The binder, an antibody Fv, covered a surface of a bacterial polyhydroxyalkanoic acid synthase made mostly of loops, bordered by helices and a short piece of strand. Acidic residues lay on one side of this patch, and lysines mixed with aliphatic and aromatic side chains lay on the other. The structures and outcomes described here were all computed, so every statement about binding is a prediction and none is a measurement.

Target sequence: MHIQVPYKHSKDKLDAYNKTKSIITSDYFNQWDVEVEIECAEEHPRIIVQGSGFRLQVNFEETSCEAYLELGLKYKLFQGIIEKKITNELSRKL

Starting design: VH: EVQLVESGGGLVQPGGSLRLSCAASGFIFTKHLMHWVRQAPGKGLEWVASINLNDGSTSYADSVKGRFTISADTSKNTAYLQMNSLRAEDTAVYYCARSPLEIESSTGILLEKMDYWGQGTLVTVSS VL: DIQMTQSPSSLSASVGDRVTITCRASQSVRSKLAWYQQKPGKAPKLLIYSASYLQSGVPSRFSGSRSGTDFTLTISSLQPEDFATYYCQQQYTEVYTFGQGTKVEIK

Predicted complex (target, then binder):
Amino acid sequence: MHIQVPYKHSKDKLDAYNKTKSIITSDYFNQWDVEVEIECAEEHPRIIVQGSGFRLQVNFEETSCEAYLELGLKYKLFQGIIEKKITNELSRKL
Amino acid sequence: EVQLVESGGGLVQPGGSLRLSCAASGFIFTKHLMHWVRQAPGKGLEWVASINLNDGSTSYADSVKGRFTISADTSKNTAYLQMNSLRAEDTAVYYCARSPLEIESSTGILLEKMDYWGQGTLVTVSS
Amino acid sequence: DIQMTQSPSSLSASVGDRVTITCRASQSVRSKLAWYQQKPGKAPKLLIYSASYLQSGVPSRFSGSRSGTDFTLTISSLQPEDFATYYCQQQYTEVYTFGQGTKVEIK
């Protein structure tokens, strides 16, 4: 699944990356009762979140962030809800 | 009123094949996972395979990968386990069990439980 | 794969005893742990889900708790119908691993 969020409050892709990095932490995912591994790569910039049964990759492009969500066995029925939450969170900040 | 009825068990020679069925009723089939769980005589429970009844995605235990295929026919509310290249160690009672695909409304957390089980069907692999 | 180690493998107890069974996960499964009861010749029956929530229709003498990767099933006052084998199961990953079981027998 692919989500595109144009920047509205960010100066550039690095600014958007840094804002998202401050939001997407292990503490953020504790509210969902999941463990995640988070890879932040400033050189792209890109953030990858890997949990059991889901993977979120956020690529920060020139004018928008591009989020790619892979859902496994348990979460696929909730794709619409999850997509909406991701879109709303990013749109509000970026 | 939830019912799960396994069928298709029997005696089969090593290397043979068998197809199990799990007929379901009393719930919205496509809002669940279906699981196959087996139990060898005198032994514990072993998870075998699972299927998302909404989109057909699957997961398998390492011991059965490449030999077993879980599938479902939503028009018949039935899940299946195709078992190929059977071995003596596959001898077991095979249960189907369901799990709801629900988010707890108060927490937003995925509800996870195998809340209803069938009666089981015996598969015996012997020469 | 996450391994679930139950202890003890078996125990003997009398009606009225407090029984405690433990289950340890080889890595974090959060609260995604269930407990099942199985009587001979019967399918497993769900007792506890999400580590500590009692399934509908299960007597309140059953309870579950979690400390890190250690999980406990407690029967506060053992009844005659509670002599059975008990299994834990993690449901955190898509490889739904059971513990090996704990047999509770009449003393």

Binder residues are marked HC (heavy chain) or LC (light chain), and unmarked residues belong to the target. Numbering is sequential along each chain and follows no antibody scheme. At the start, the HC lay over L73 to F78 and reached W32 and D33, while the LC covered N30, D33 to E35, S52 and G72 to K74. The starting design served as the first lead, and each trial was built on the current lead and compared with it.

## Trial 1: HC 101 and LC 96

L to F at HC position 101, together with Y to R at LC position 96, ranked worse. HC L101, in CDR-H3, had packed against K74, L77 and F78, and LC Y96, in CDR-L3, against K74. The variant could not be placed reliably on the target. A larger ring may have crowded the site, or arginine may have repelled K74, but the two effects could not be separated. Neither mutation was kept.

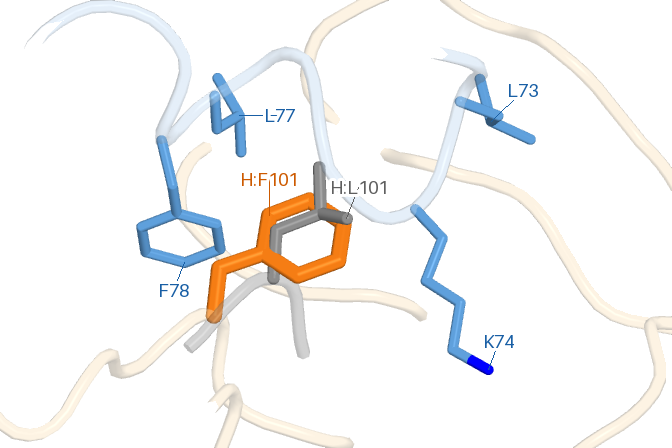
L to F at HC position 101 beside L73, K74, L77 and F78, with the old side chain gray, the new one orange and target residues blue. These views use one predicted model apiece and draw its polar contacts as dashes; a bond that most other predictions lack is treated as absent in the text.

## Trial 2: LC 30

R to Y at LC position 30 was predicted to be harmful. This CDR-L1 arginine had formed salt bridges with D33 and E35, hydrogen-bonded to N30 and lain against V34. With tyrosine, the model gave no dependable binding mode, plausibly because a neutral ring could not complement the acidic patch. The arginine stayed.

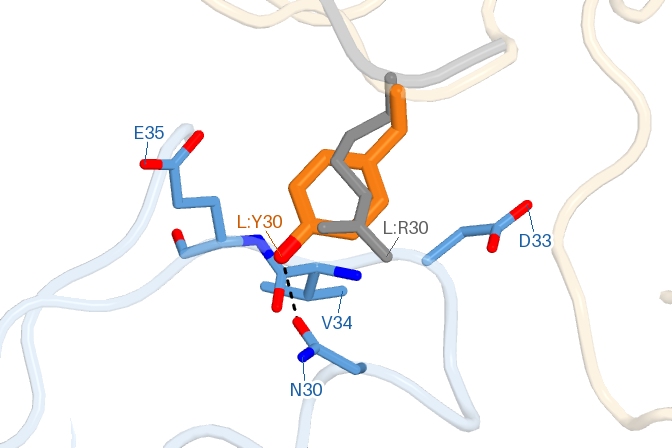
R to Y at LC position 30, with target N30, D33, V34 and E35.

## Trial 3: HC 113 and LC 96

K to R at HC position 113 and Y to D at LC position 96 ranked better as a pair. LC D96 made a salt bridge with K74 where the tyrosine had only packed, although LC Y92 lost its backbone hydrogen bond to that lysine. HC 113, in CDR-H3, had no persistent target contact in either form. The new charge pair was a possible explanation, but neither mutation was tested alone. Both entered the current lead.

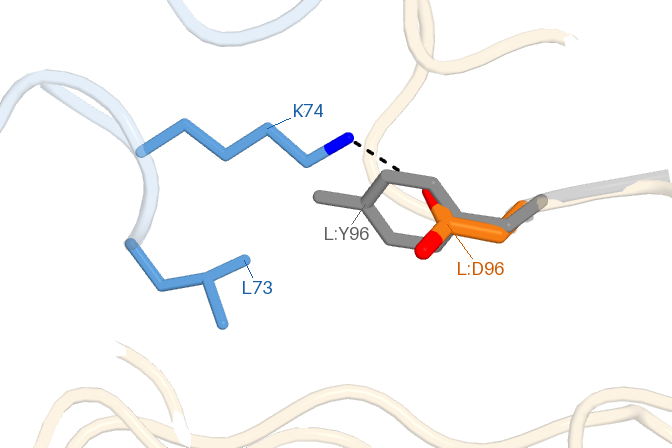
Y to D at LC position 96, near L73 and K74.

## Trial 4: LC 30

R to Y at LC position 30, now made on the updated lead, again ranked worse. The arginine had still been engaging N30 and D33 to E35, and the tyrosine variant again lacked a trustworthy placement. The mutations from trial 3 had not made it dispensable, and it was retained.

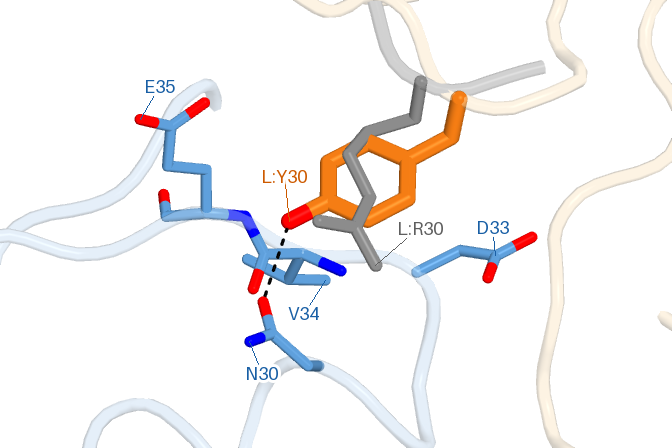
R to Y at LC position 30, shown against target N30 and D33 to E35.

## Trial 5: LC 30

The model predicted R to W at LC position 30 to be harmful. Tryptophan packed against N30, D33 and V34, but gave up the salt bridges, the hydrogen bond to N30 and all contact with E35. LC Y92 also lost its backbone hydrogen bond to S52. Along with the tyrosine results, this suggested that aromatic bulk could not replace positive charge here. The mutation was dropped.

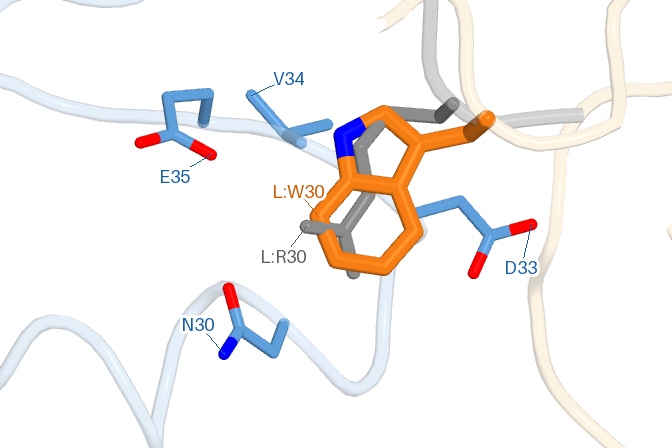
R to W at LC position 30, alongside target N30, D33, V34 and E35.

## Trial 6: HC 109 and LC 92

Combining I to V at HC position 109 with Y to K at LC position 92 ranked far worse. HC I109, in CDR-H3, had rested on W32 and D33. LC Y92, in CDR-L3, had packed on S52 and hydrogen-bonded to it and to the E35 backbone. No reliable complex emerged to show which change mattered, though both could have weakened packing. The current lead stood.

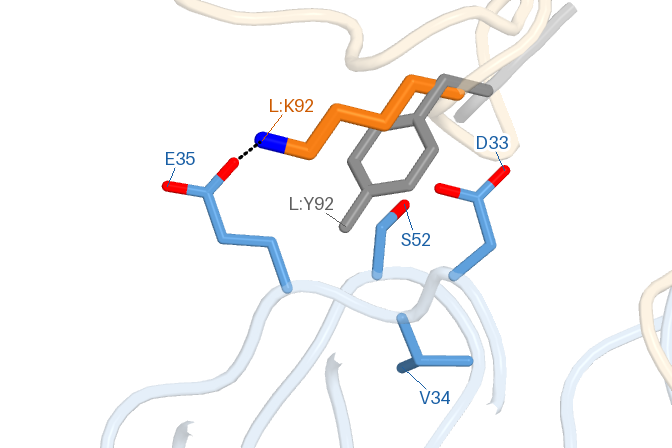
Y to K at LC position 92, with D33, V34, E35 and S52.

## Trial 7: HC 106 and HC 111

S to D at HC position 106 and L to K at HC position 111, both in CDR-H3, were together predicted to be helpful. Neither original residue had held a lasting target contact. HC D106 gained a hydrogen bond to K85 through its backbone, while HC K111 made no stable contact. An acid near K85 might have been electrostatically favorable, but no salt bridge appeared and the credit could not be divided. Both were carried forward.

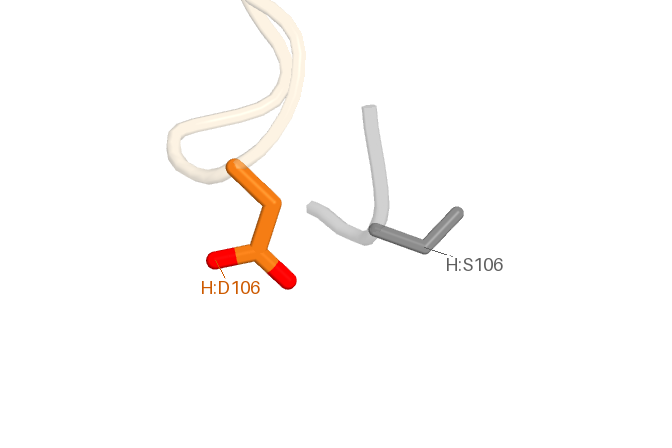
S to D at HC position 106, with the old binder laid onto the new pose and no target residue near enough to draw.

## Trial 8: HC 32

H to A at HC position 32 ranked better. Neither side chain at this CDR-H1 position touched the target consistently, so the contacts did not explain the gain. An indirect effect on the neighboring loops was possible. The alanine joined the current lead.

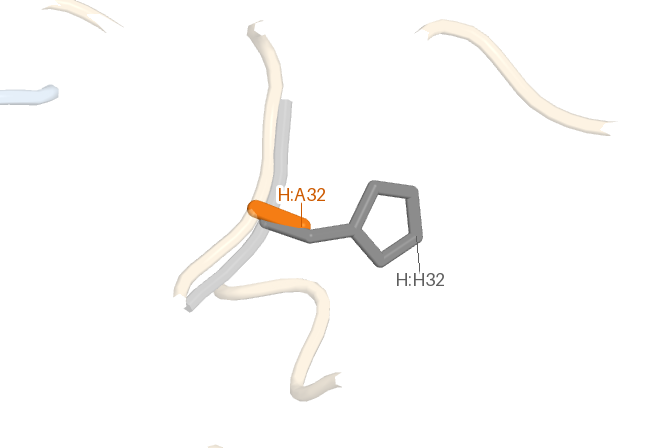
H to A at HC position 32, with no target residue close enough to show.

## Trial 9: HC 103 and HC 109

I to Y at HC position 103, paired with I to L at HC position 109, was predicted to be very harmful. In CDR-H3, HC I103 had packed on F78, I81 and I82, but tyrosine missed I82. HC L109 kept D33 and lost W32. Elsewhere, HC L101 came off K74, LC S28 stopped packing on E35, and LC K32 traded its salt bridge with D33 for a hydrogen bond to Y75, while HC E112 gained packing on K74. The hydrophobic surface seemed sensitive to side-chain shape, at one position or both. The isoleucines stayed.

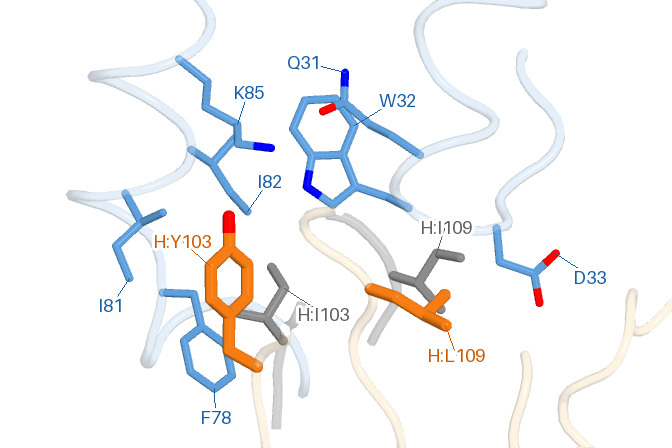
I to Y at HC position 103 and I to L at HC position 109, with Q31, W32, D33, F78, I81, I82 and K85.

## Trial 10: LC 29 and LC 94

With V to I at LC position 29 and E to D at LC position 94, the design ranked far worse. LC 29, in CDR-L1, had no regular target contact either way. In CDR-L3, the shorter LC D94 kept its packing on L73 and its hydrogen bond to the L73 backbone, but no longer reached G72. HC E112 gained packing on K74. These small shifts did not account for so large a drop, and both mutations were discarded.

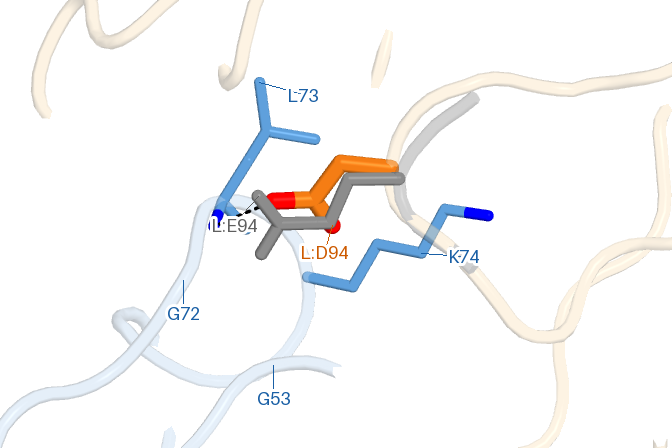
E to D at LC position 94, near G53, G72, L73 and K74.

## Trial 11: HC 100 and HC 104

P to Q at HC position 100 plus E to D at HC position 104 ranked better. Both CDR-H3 positions lacked sustained target contacts before and after, leaving the result unexplained at the interface. Removing proline may have freed the loop backbone, although that mutation was not isolated. The pair passed into the current lead.

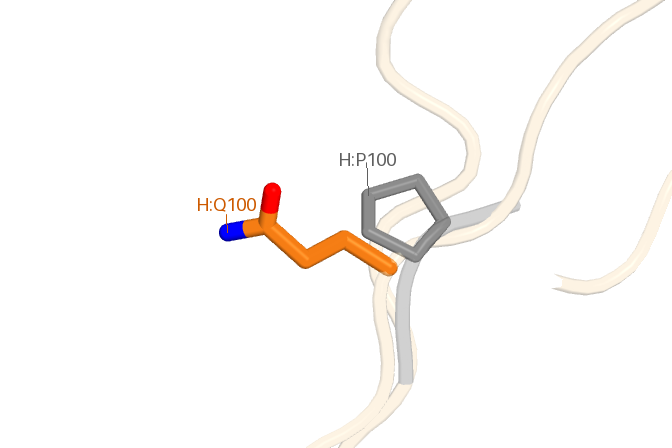
P to Q at HC position 100, with no target residue within drawing range.

## Trial 12: HC 50 and HC 108

The prediction for S to I at HC position 50 with G to A at HC position 108 was that they were helpful. HC S50, in CDR-H2, had only grazed L73, whereas isoleucine packed against it. HC G108, in CDR-H3, had skimmed W32, Y75 and K85, and alanine settled against W32 and K85. HC L33 lost packing on K74. Added nonpolar bulk probably filled loose spots, though the share of each mutation was unknown. Both were kept.

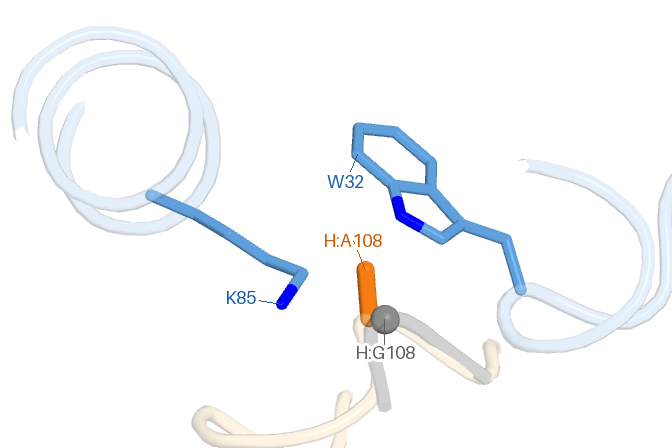
G to A at HC position 108, beside W32 and K85.

## Trial 13: HC 33

L to I at HC position 33 was predicted to be harmless, ranking about level with the current lead. The leucine, in CDR-H1, had packed on L73, and isoleucine packed on K74 and L77 instead. One nonpolar contact surface apparently substituted for another. With no advantage, the mutation was not adopted.

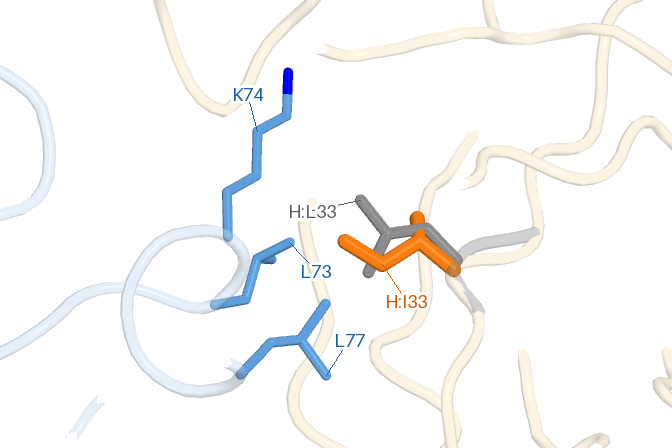
L to I at HC position 33, with L73, K74 and L77.

## Trial 14: LC 31 and LC 96

S to K at LC position 31 and D to A at LC position 96 left the ranking about the same. LC K31, in CDR-L1, preserved the backbone hydrogen bond to D33 and added packing on it. LC A96 gave up the salt bridge with K74. HC L33 gained contact with L77, and LC E94 lost G72. Either the gains offset the losses, or that salt bridge mattered less than trial 3 had suggested. The current lead was unchanged.

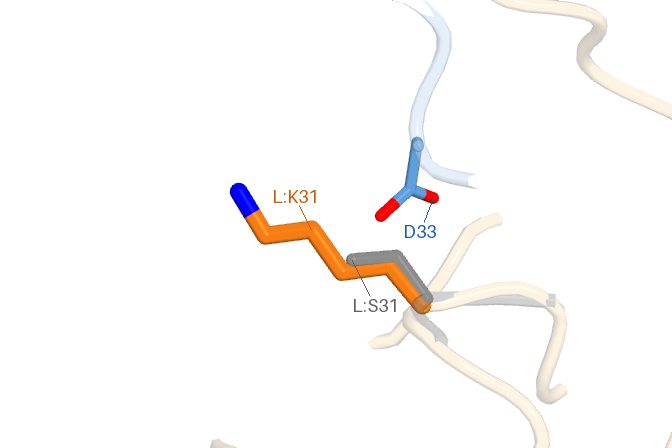
S to K at LC position 31, next to D33.

## Trial 15: HC 110 and LC 93

L to I at HC position 110, made with T to W at LC position 93, was predicted to be harmful. In CDR-H3, HC L110 had packed on K74, Y75 and F78, and isoleucine lost K74. In CDR-L3, LC W93 spread over S52, G53, K74 and Y75, but the threonine's backbone hydrogen bond to K74 disappeared, as did that from LC Y92 to S52. HC L33 picked up K74 and L77. The extra packing apparently did not repay these losses, and neither mutation was retained.

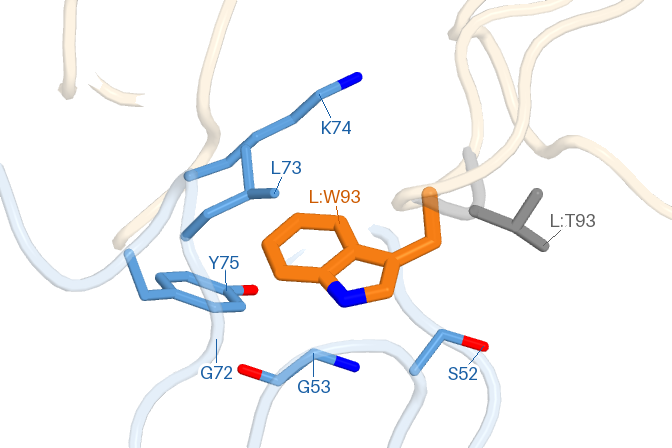
T to W at LC position 93, with S52, G53 and G72 to Y75.

## Trial 16: HC 103

On its own, I to N at HC position 103 ranked worse. Asparagine still touched F78 but lost I81 and I82. A small polar amide was probably a poor match for this hydrophobic helix face, which tyrosine had also covered incompletely. The isoleucine remained.

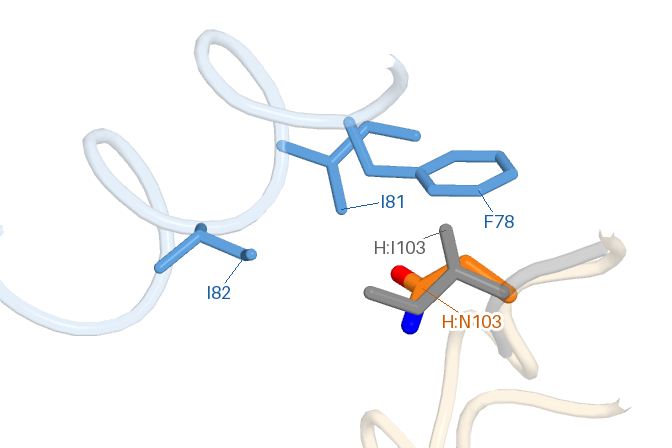
I to N at HC position 103, facing F78, I81 and I82.

## Trial 17: HC 101 and LC 92

L to P at HC position 101 and Y to K at LC position 92 were jointly predicted to be harmful. Proline kept L77 and F78 but lost K74. LC K92 held on to S52 and formed a salt bridge with E35, at the cost of the tyrosine's packing on V34 and hydrogen bond to the E35 backbone. LC R30 meanwhile lost V34 and its own bridge to E35, suggesting that the lysine had only displaced an existing partner. HC L110 also left K74, while HC L33 and HC E112 gained packing on it and HC L33 reached L77. The pair was set aside.

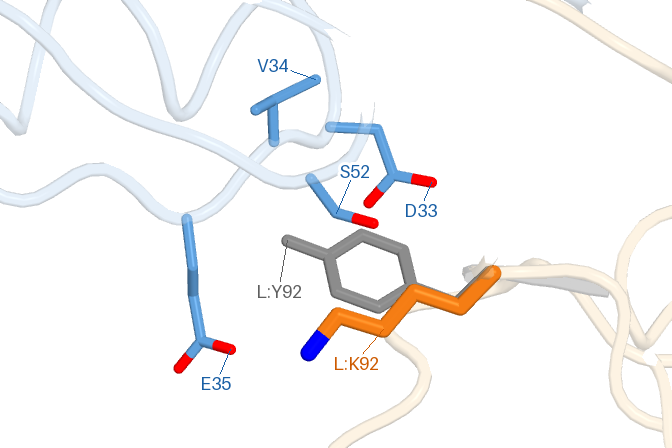
Y to K at LC position 92, among D33, V34, E35 and S52.

## Trial 18: HC 55 and HC 110

D to G at HC position 55 with L to P at HC position 110 ranked far worse. Glycine removed the CDR-H2 salt bridge with K76, and HC P110 kept Y75 but lost K74 and F78. HC I103 lost I82, and HC D106 its hydrogen bond to K85, hinting that proline had distorted CDR-H3. HC S57 gained packing on L73 and a hydrogen bond to K76, evidently too little to compensate. Neither mutation was carried forward.

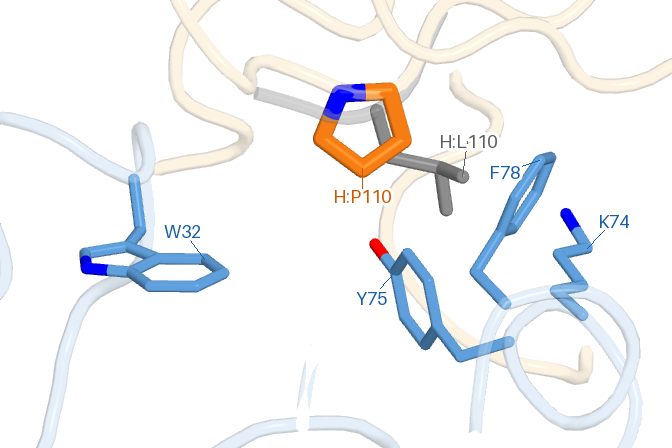
L to P at HC position 110, with W32, K74, Y75 and F78.

## The final design

The best design was the lead from trial 12, which ranked far better than the start and had a confidently predicted interface. Its HC carried H to A at position 32, S to I at 50, P to Q at 100, E to D at 104, S to D at 106, G to A at 108, L to K at 111 and K to R at 113. Its LC carried Y to D at position 96.

Final design: VH: EVQLVESGGGLVQPGGSLRLSCAASGFIFTKALMHWVRQAPGKGLEWVAIINLNDGSTSYADSVKGRFTISADTSKNTAYLQMNSLRAEDTAVYYCARSQLEIDSDTAILKERMDYWGQGTLVTVSS VL: DIQMTQSPSSLSASVGDRVTITCRASQSVRSKLAWYQQKPGKAPKLLIYSASYLQSGVPSRFSGSRSGTDFTLTISSLQPEDFATYYCQQQYTEVDTFGQGTKVEIK

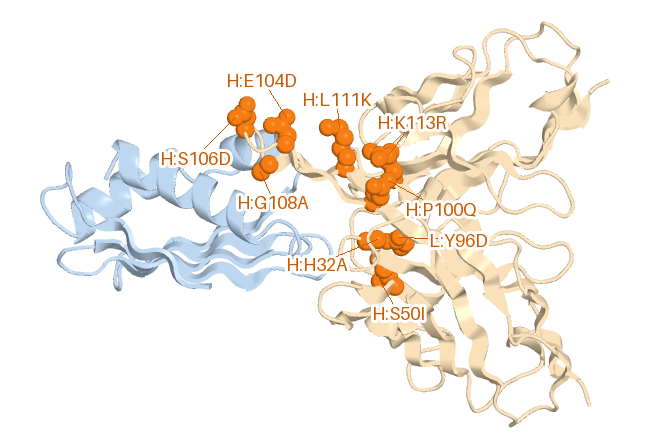
The whole final complex, with the target pale blue, the binder pale orange and side chains that differ from the start as orange spheres.

## What the target wanted

The predictions favored closely fitted aliphatic side chains on the target's hydrophobic surface: HC L101 and HC L110 around K74 and F78, HC I103 on F78, I81 and I82, and HC I109 on W32. Filling loose spots with HC I50 at L73 and HC A108 at W32 and K85 was favored as a pair, and HC 33 accepted leucine or isoleucine.

They also favored complementary charge. Arginine at LC 30, facing D33 and E35, had the clearest support, with LC K32 pairing with D33 nearby. HC D55 met K76, while HC E112 and LC D96 met K74, although LC D96 could be lost without penalty alongside a lysine at LC 31. CDR-L3 added hydrogen bonds to the backbones of E35 and L73 and from its own backbone to S52 and K74, with tyrosine at LC 92 and glutamate at LC 94 retained. Several favored mutations made no lasting target contact, so the supporting loop positions also seemed to matter.

The clearest changes to avoid were aromatics at LC 30 and asparagine at HC 103. On the weaker evidence of paired mutations, the predictions also disfavored proline at HC 101 or HC 110, lysine at LC 92, tryptophan at LC 93, and even conservative swaps among the CDR-H3 residues that packed on the target.